Scientist: The target is enoyl-CoA hydratase from Actinomycetota: MITTEIRGEVGVIALDRHERRNALDVEHCVALRKAVVELGPRVRALVITGRGTSFCAGADLRGVHGDGFRTALYDALHSITAVPVPVLAAVNGPAIGAGTQLAIACDLRVAAPSAVFAVPTARNGLVVDPWTVRRLALLAGGGAARAMLLGCDRLDAGLAFHRGLVDRLGDLDAALEWAAEIAEFAPSSLKYSKQALDTLFEGAPWDSTLDTAFEDSWPKEASK

The starting minibinder is: MRVDVYFKVWPDPDGAWLFLRVVVSDGDDEEEYFFENWFDGDDEELLKLIRDYTEDAIEDFRRR

Predicted complex (target, then binder):
Amino acid sequence: MITTEIRGEVGVIALDRHERRNALDVEHCVALRKAVVELGPRVRALVITGRGTSFCAGADLRGVHGDGFRTALYDALHSITAVPVPVLAAVNGPAIGAGTQLAIACDLRVAAPSAVFAVPTARNGLVVDPWTVRRLALLAGGGAARAMLLGCDRLDAGLAFHRGLVDRLGDLDAALEWAAEIAEFAPSSLKYSKQALDTLFEGAPWDSTLDTAFEDSWPKEASK
Amino acid sequence: MRVDVYFKVWPDPDGAWLFLRVVVSDGDDEEEYFFENWFDGDDEELLKLIRDYTEDAIEDFRRR
Repeated sequence: MITTEIRGEVGVIALDRHERRNALDVEHCVALRKAVVELGPRVRALVITGRGTSFCAGADLRGVHGDGFRTALYDALHSITAVPVPVLAAVNGPAIGAGTQLAIACDLRVAAPSAVFAVPTARNGLVVDPWTVRRLALLAGGGAARAMLLGCDRLDAGLAFHRGLVDRLGDLDAALEWAAEIAEFAPSSLKYSKQALDTLFEGAPWDSTLDTAFEDSWPKEASK
Repeated sequence: MRVDVYFKVWPDPDGAWLFLRVVVSDGDDEEEYFFENWFDGDDEELLKLIRDYTEDAIEDFRRR
């Protein structure tokens, strides 16, 4: 179950599937995407968290039928990077596999002491897509990304913070407080910075609409 | 209908990681299902995850 709530100018999206430790399947990915798309226009910032002891401890991967899990997952992750407000992950516990992918799709991460990040796909002959590899390496550093993807190593909250994968240590209340502070900043400045950072992270060609947004955000010198 | 269940468990200091592959076949029809989850390493939880996902795979196969 995906639950949603608005607290002032902050939207809260919670994974609430305790019996599966918030593992994602197709239905939950679709619901997550829907929550992001529907709440984004109504708020100034989003917080994504897990209920219970895990953030998102895995994925229910299915065969090739229907929309497929990978399509549904990347549509949800893309909705998080595309929404024009900042998105914070309140990582309340283990963020494993798809859980790490969800956490790094967010703009910022606040991690509780019990948080753990891992992408141990090599243990079962799987790989993650190039977007995940690139984003993980840029956020956590290439050394940590290699340890996680090649060594199947995990990062606890403290190490993740020291490597730059986690931006603050704290619980959901800390994430909500930070989101409320961010919600007071200029929306056009936040939208531009998020989009520019994601353009850089994703290796996409520089988009001229970013140049326009940058120029429009500042008072121009006398138009000559 | 034939159901084959394969799993691996990898320990961590605070728990374990489950990889589960379920192959459901009936005559010439066959489908593979994959599931991954981190858990506390509790044997009861492990058995519940294996059972519940296997049931999900069988139900999905029957809806095809």

Colleague: All structures and binding effects here are computed, not measured.

Scientist: Do F19S, E45R and R64V together improve or spoil binding? Binder F19 packs on target N124, E45 forms a salt bridge with target R21, and R64 grazes target H65.

Colleague: They are predicted to spoil it, leaving no reliable pose. Putting arginine opposite target R21 may turn attraction into repulsion, but any of the mutations could contribute.

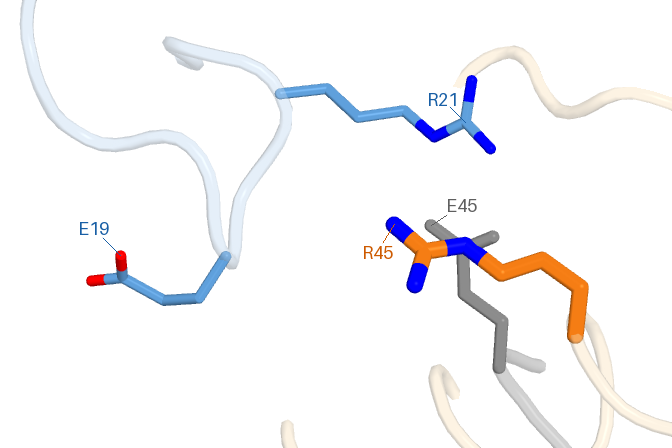
E45R near target E19 and R21, with the old side chain gray, the new one orange and target residues blue. These views use one predicted model apiece and draw its polar contacts as dashes; the text goes by what most predictions agree on, which may be fewer bonds.

Scientist: Does E36S give the target a stronger partner? Binder E36 lies against target G58 and A59, pairing backbones with A59.

Colleague: No, a weaker one, with no dependable placement predicted. Serine can still make backbone hydrogen bonds, so the longer side chain's packing probably matters.

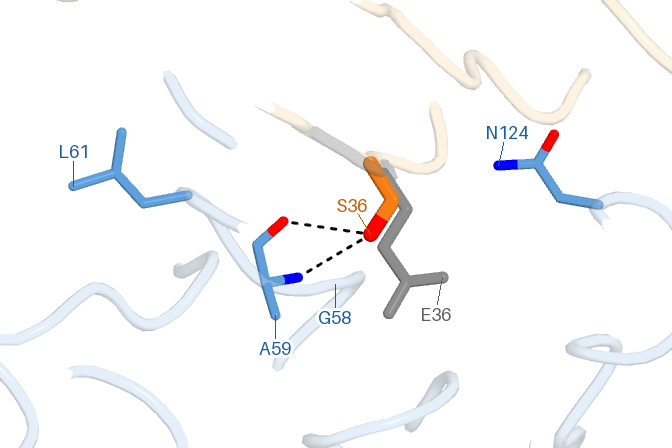
E36S beside target G58, A59, L61 and N124.

Scientist: What would you expect from F34L, F35Y and D60G? Binder F34 packs and pairs backbones with target L61, and F35 rests on target D60. The binder's own D60 skims target R62.

Colleague: Expect stronger binding, so this becomes the current lead. L34 pairs with target L61 and R62, Y35 adds contact with target G63, and binder G60 brushes target V64. Extended strand pairing may explain the gain, though no mutation is isolated.

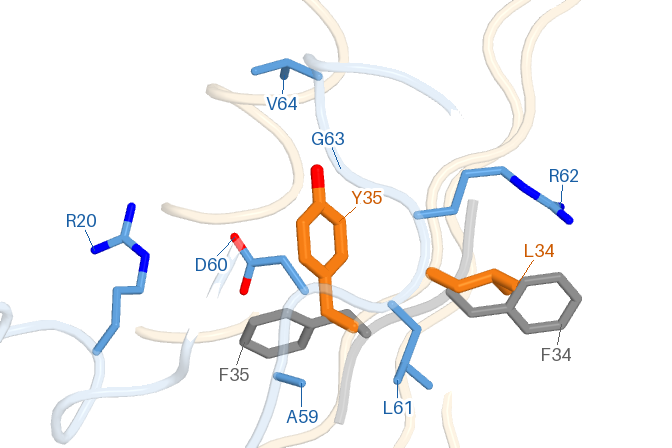
F34L and F35Y with target R20 and A59 through V64.

Scientist: Identify the impact of adding W10Y, D12Y and W38F. Binder W10 contacts target R123, and D12 hardly reaches target R154. W38 pairs backbones with target A57 and packs on A57, P94 and I96.

Colleague: Predicted binding strength increases, and all three carry forward. Y10 and F38 keep those contacts. Y12 lies against target R154 and hydrogen-bonds to target R123 and the C152 backbone. Tyrosine offers both a flat face and a hydroxyl, making it a plausible but unproven source of the gain.

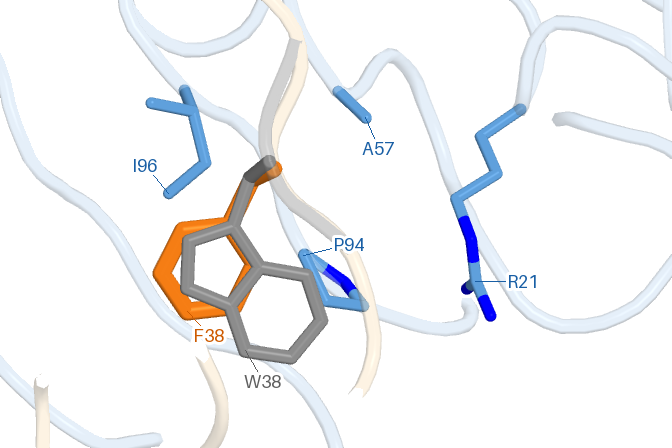
W38F among target R21, A57, P94 and I96.

Scientist: Does P13Y help or hurt? Binder P13 sits in a loop against target R154.

Colleague: It is predicted to hurt greatly. Y13 keeps that contact and hydrogen-bonds to target D153, but binder D14 loses target V116 and W17 loses target R123. Proline's rigidity may hold the loop in a useful shape.

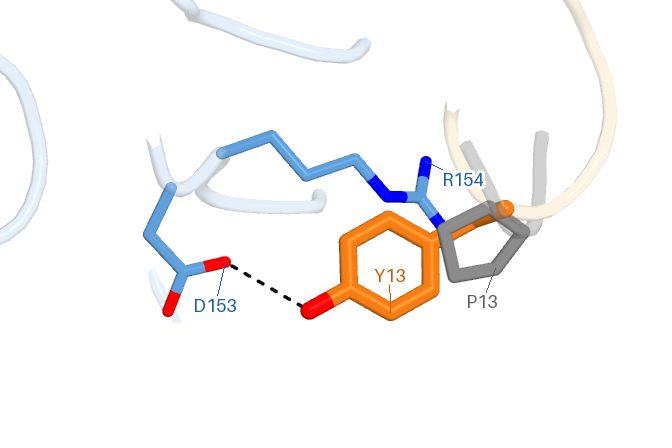
P13Y near target D153 and R154.

Scientist: Do K8R, Y12I and F38W make a stronger partner than the current lead? Binder K8 grazes target R123 and N124, Y12 bonds to target R123 and C152, and F38 covers target A57, P94 and I96.

Colleague: No, a much weaker one in the predictions. R8 remains peripheral and W38 adds contact with target R21, but I12 only brushes target R123. Losing tyrosine's hydrogen bonds and packing is the likeliest cause.

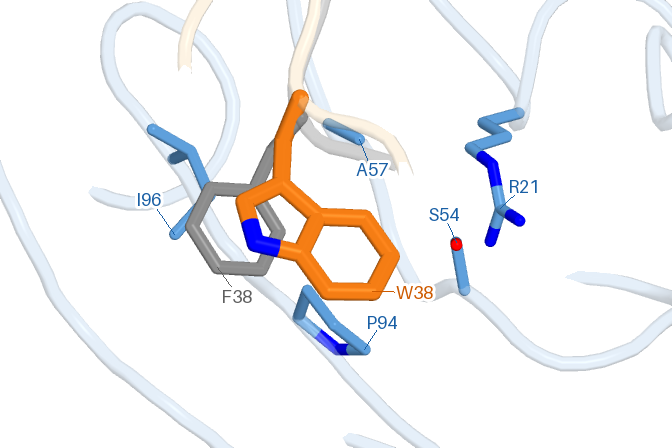
F38W with target R21, S54, A57, P94 and I96.

Scientist: What should I expect from Y12E, N37Q and F39Y? Binder Y12 engages target R123, C152 and R154, N37 hydrogen-bonds to the target R20 backbone, and F39 leans on target R21.

Colleague: Expect far weaker binding, with no trustworthy pose. Glutamate might suit the arginines by charge, yet it lacks tyrosine's ring and reach. The other mutations could share the blame.

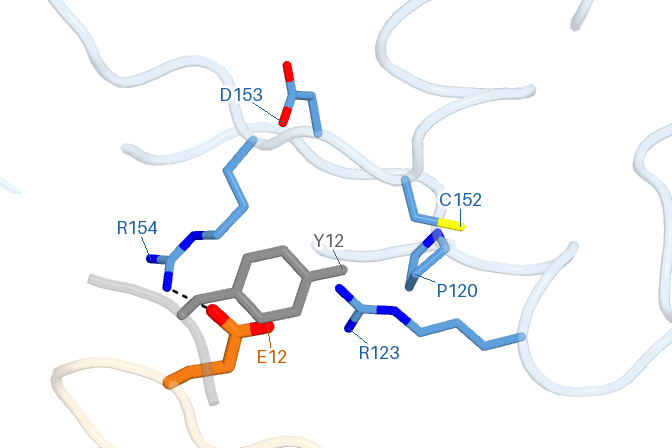
Y12E near target P120, R123, C152, D153 and R154.

Scientist: What is the impact of D52G? Binder D52, in the helix, forms a salt bridge with target R20.

Colleague: Computed binding strength increases, making this design the current lead. G52 hydrogen-bonds to target R20 through its backbone instead. The contacts don't explain why that exchange helps.

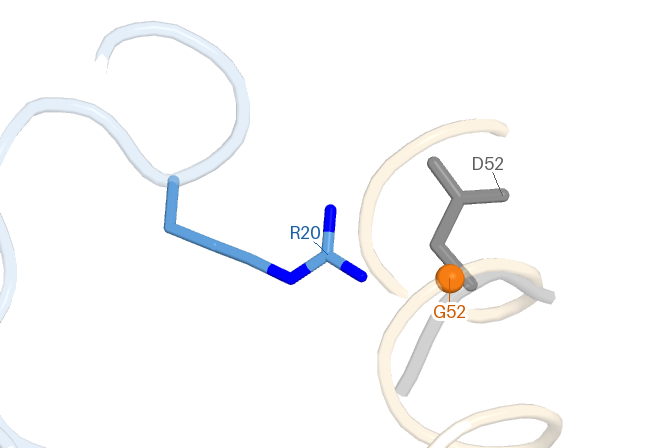
D52G beside target R20.

Scientist: Do Y10W, P13Q and E36F improve or spoil binding? Binder Y10 touches target R123 and P13 touches target R154. E36 packs on target G58 and L61 and pairs with A59.

Colleague: They are predicted to spoil it badly, and no convincing complex emerges. Glutamine may loosen the loop, or phenylalanine may crowd the paired strands; the effects can't be separated.

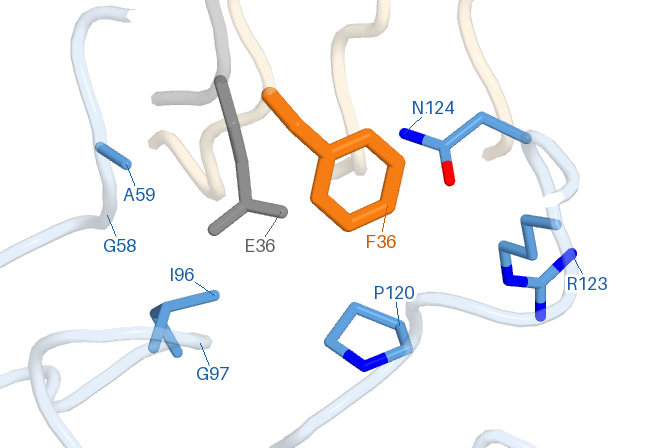
E36F among target G58, A59, I96, G97, P120, R123 and N124.

Scientist: Would W17F, F38W and G52D give a stronger partner? Binder W17 packs on target P120, R123 and N124, F38 on target A57, P94 and I96, and G52 bonds to target R20.

Colleague: No, an equivalent one by prediction, so the current lead stays. F17 keeps target P120 but trades R123 and N124 for I96. W38 additionally reaches target V116 and R154, and D52 regains its salt bridge. Gains and losses may cancel, and tryptophan seems tolerable at 38.

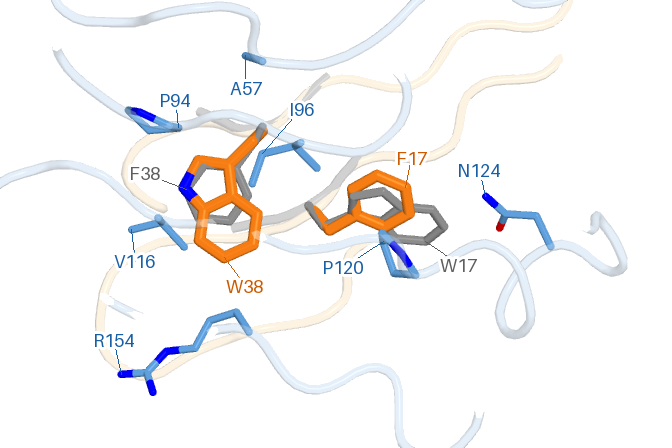
F38W and W17F with target A57, P94, I96, V116, P120, N124 and R154.

Scientist: What would you expect from Y12V, L34R and D56F? Binder Y12 bonds to target R123 and C152, L34 pairs with target L61 and R62, and D56 forms a salt bridge with target R20.

Colleague: Expect much weaker binding, without a credible pose. The design removes tyrosine's hydroxyl, puts positive charge near target R62 and drops a salt bridge. Each could be costly.

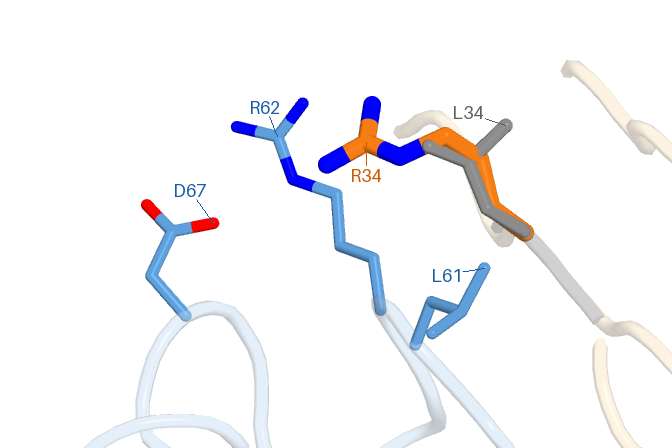
L34R, laid onto the earlier design's pose, near target L61, R62 and D67.

Scientist: Identify the impact of F38R alone. Binder F38 nestles against target A57, P94 and I96.

Colleague: Predicted binding strength drops sharply, and the binder's placement becomes uncertain. This patch is nonpolar, so burying a charge there probably costs hydration without supplying a partner.

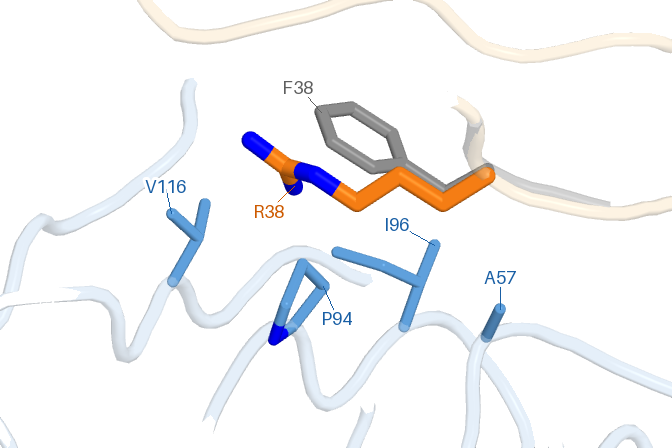
F38R, laid onto the earlier design's pose, with target A57, P94, I96 and V116.

Scientist: Is D14Y helpful or harmful? Binder D14 touches target V116 and forms a salt bridge with target R154.

Colleague: Very harmful, the predictions say. Y14 only skims target R154, and binder W17 slips off target R123 and N124. The small acid probably secures the loop in a way the ring cannot.

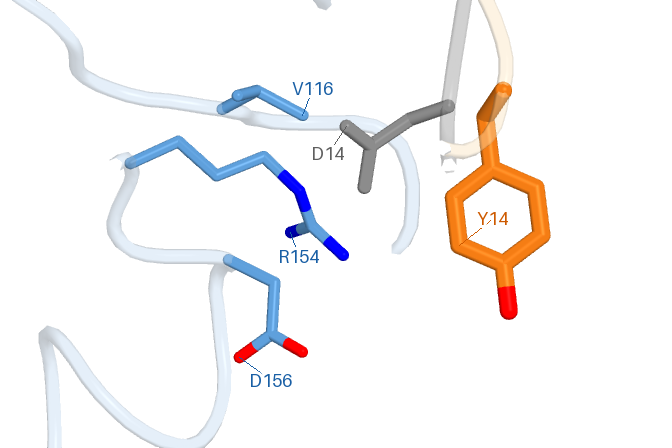
D14Y near target V116, R154 and D156.

Scientist: Do D14G, F39Y and E45Q yield a stronger partner? Binder D14 pairs its charge with target R154, while F39 packs on target R21 and E45 forms a salt bridge with it.

Colleague: No, a weaker one is predicted. G14 makes no lasting contact, Y39 only grazes target R21, and Q45 packs there without charge pairing. The lost salt bridges are a plausible cause.

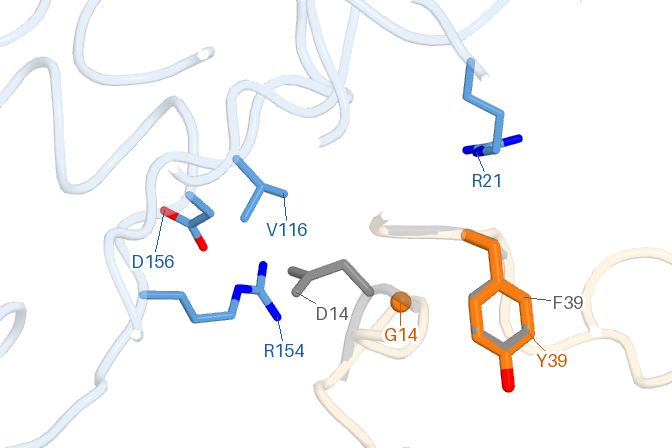
D14G and F39Y with target R21, V116, R154 and D156.

Scientist: What should I expect from Y10F, Y35L and F38Y? Binder Y10 rests on target R123, Y35 on target D60, and F38 on target A57, P94 and I96.

Colleague: Expect far weaker binding. Those contacts survive and L35 adds target R20, though binder E32 loses its salt bridge with target R62. Y38's hydroxyl may suit the nonpolar patch poorly, but the contacts don't settle the cause.

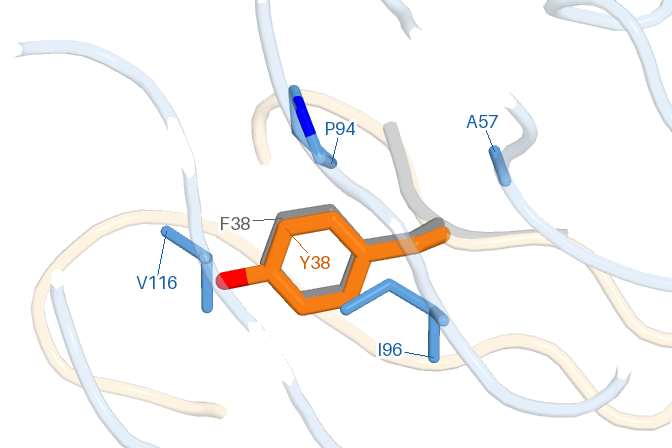
F38Y beside target A57, P94, I96 and V116.

Scientist: Which design is best overall?

Colleague: The current lead, carrying W10Y, D12Y, W38F, F34L, F35Y, D52G and D60G. It is predicted to bind far better than the start, with a confidently modelled interface: MRVDVYFKVYPYPDGAWLFLRVVVSDGDDEEEYLYENFFDGDDEELLKLIRGYTEDAIEGFRRR

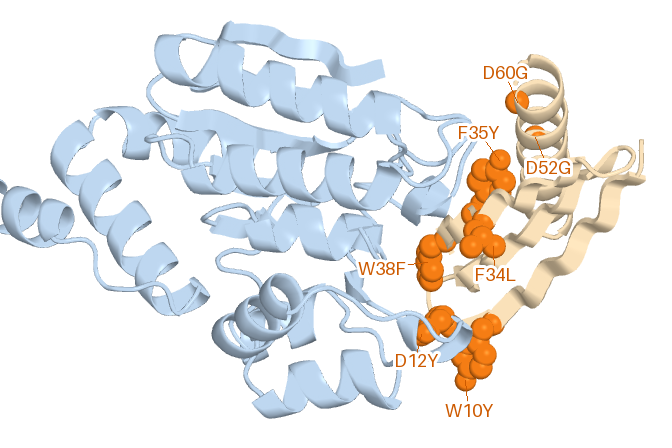
The final complex, with the target pale blue, the binder pale orange and side chains that differ from the start as orange spheres.

Scientist: What does this target want from a binder?

Colleague: The predictions favor a strand that pairs through binder L34, E36 and F38 with target R62, L61, A59 and A57. Position 38 suits a nonpolar aromatic, phenylalanine or possibly tryptophan, against target P94 and I96, and 36 does best with glutamate among the residues tried.

They also favor binder Y12, P13 and D14 around target R154, supplying hydrogen bonds, loop rigidity and negative charge, with aromatics at 10, 17 and 19 near target R123 and N124. Binder acids E32, D40, E45 and D56 meet target R62, R21 and R20, although glycine is preferred at 52.

Avoid arginine at binder position 38, serine at 36 and tyrosine at 13 or 14, each predicted to weaken binding on its own. Be wary of replacing binder Y12 or placing positive charge opposite the target's arginines, though that evidence comes only from combined mutations.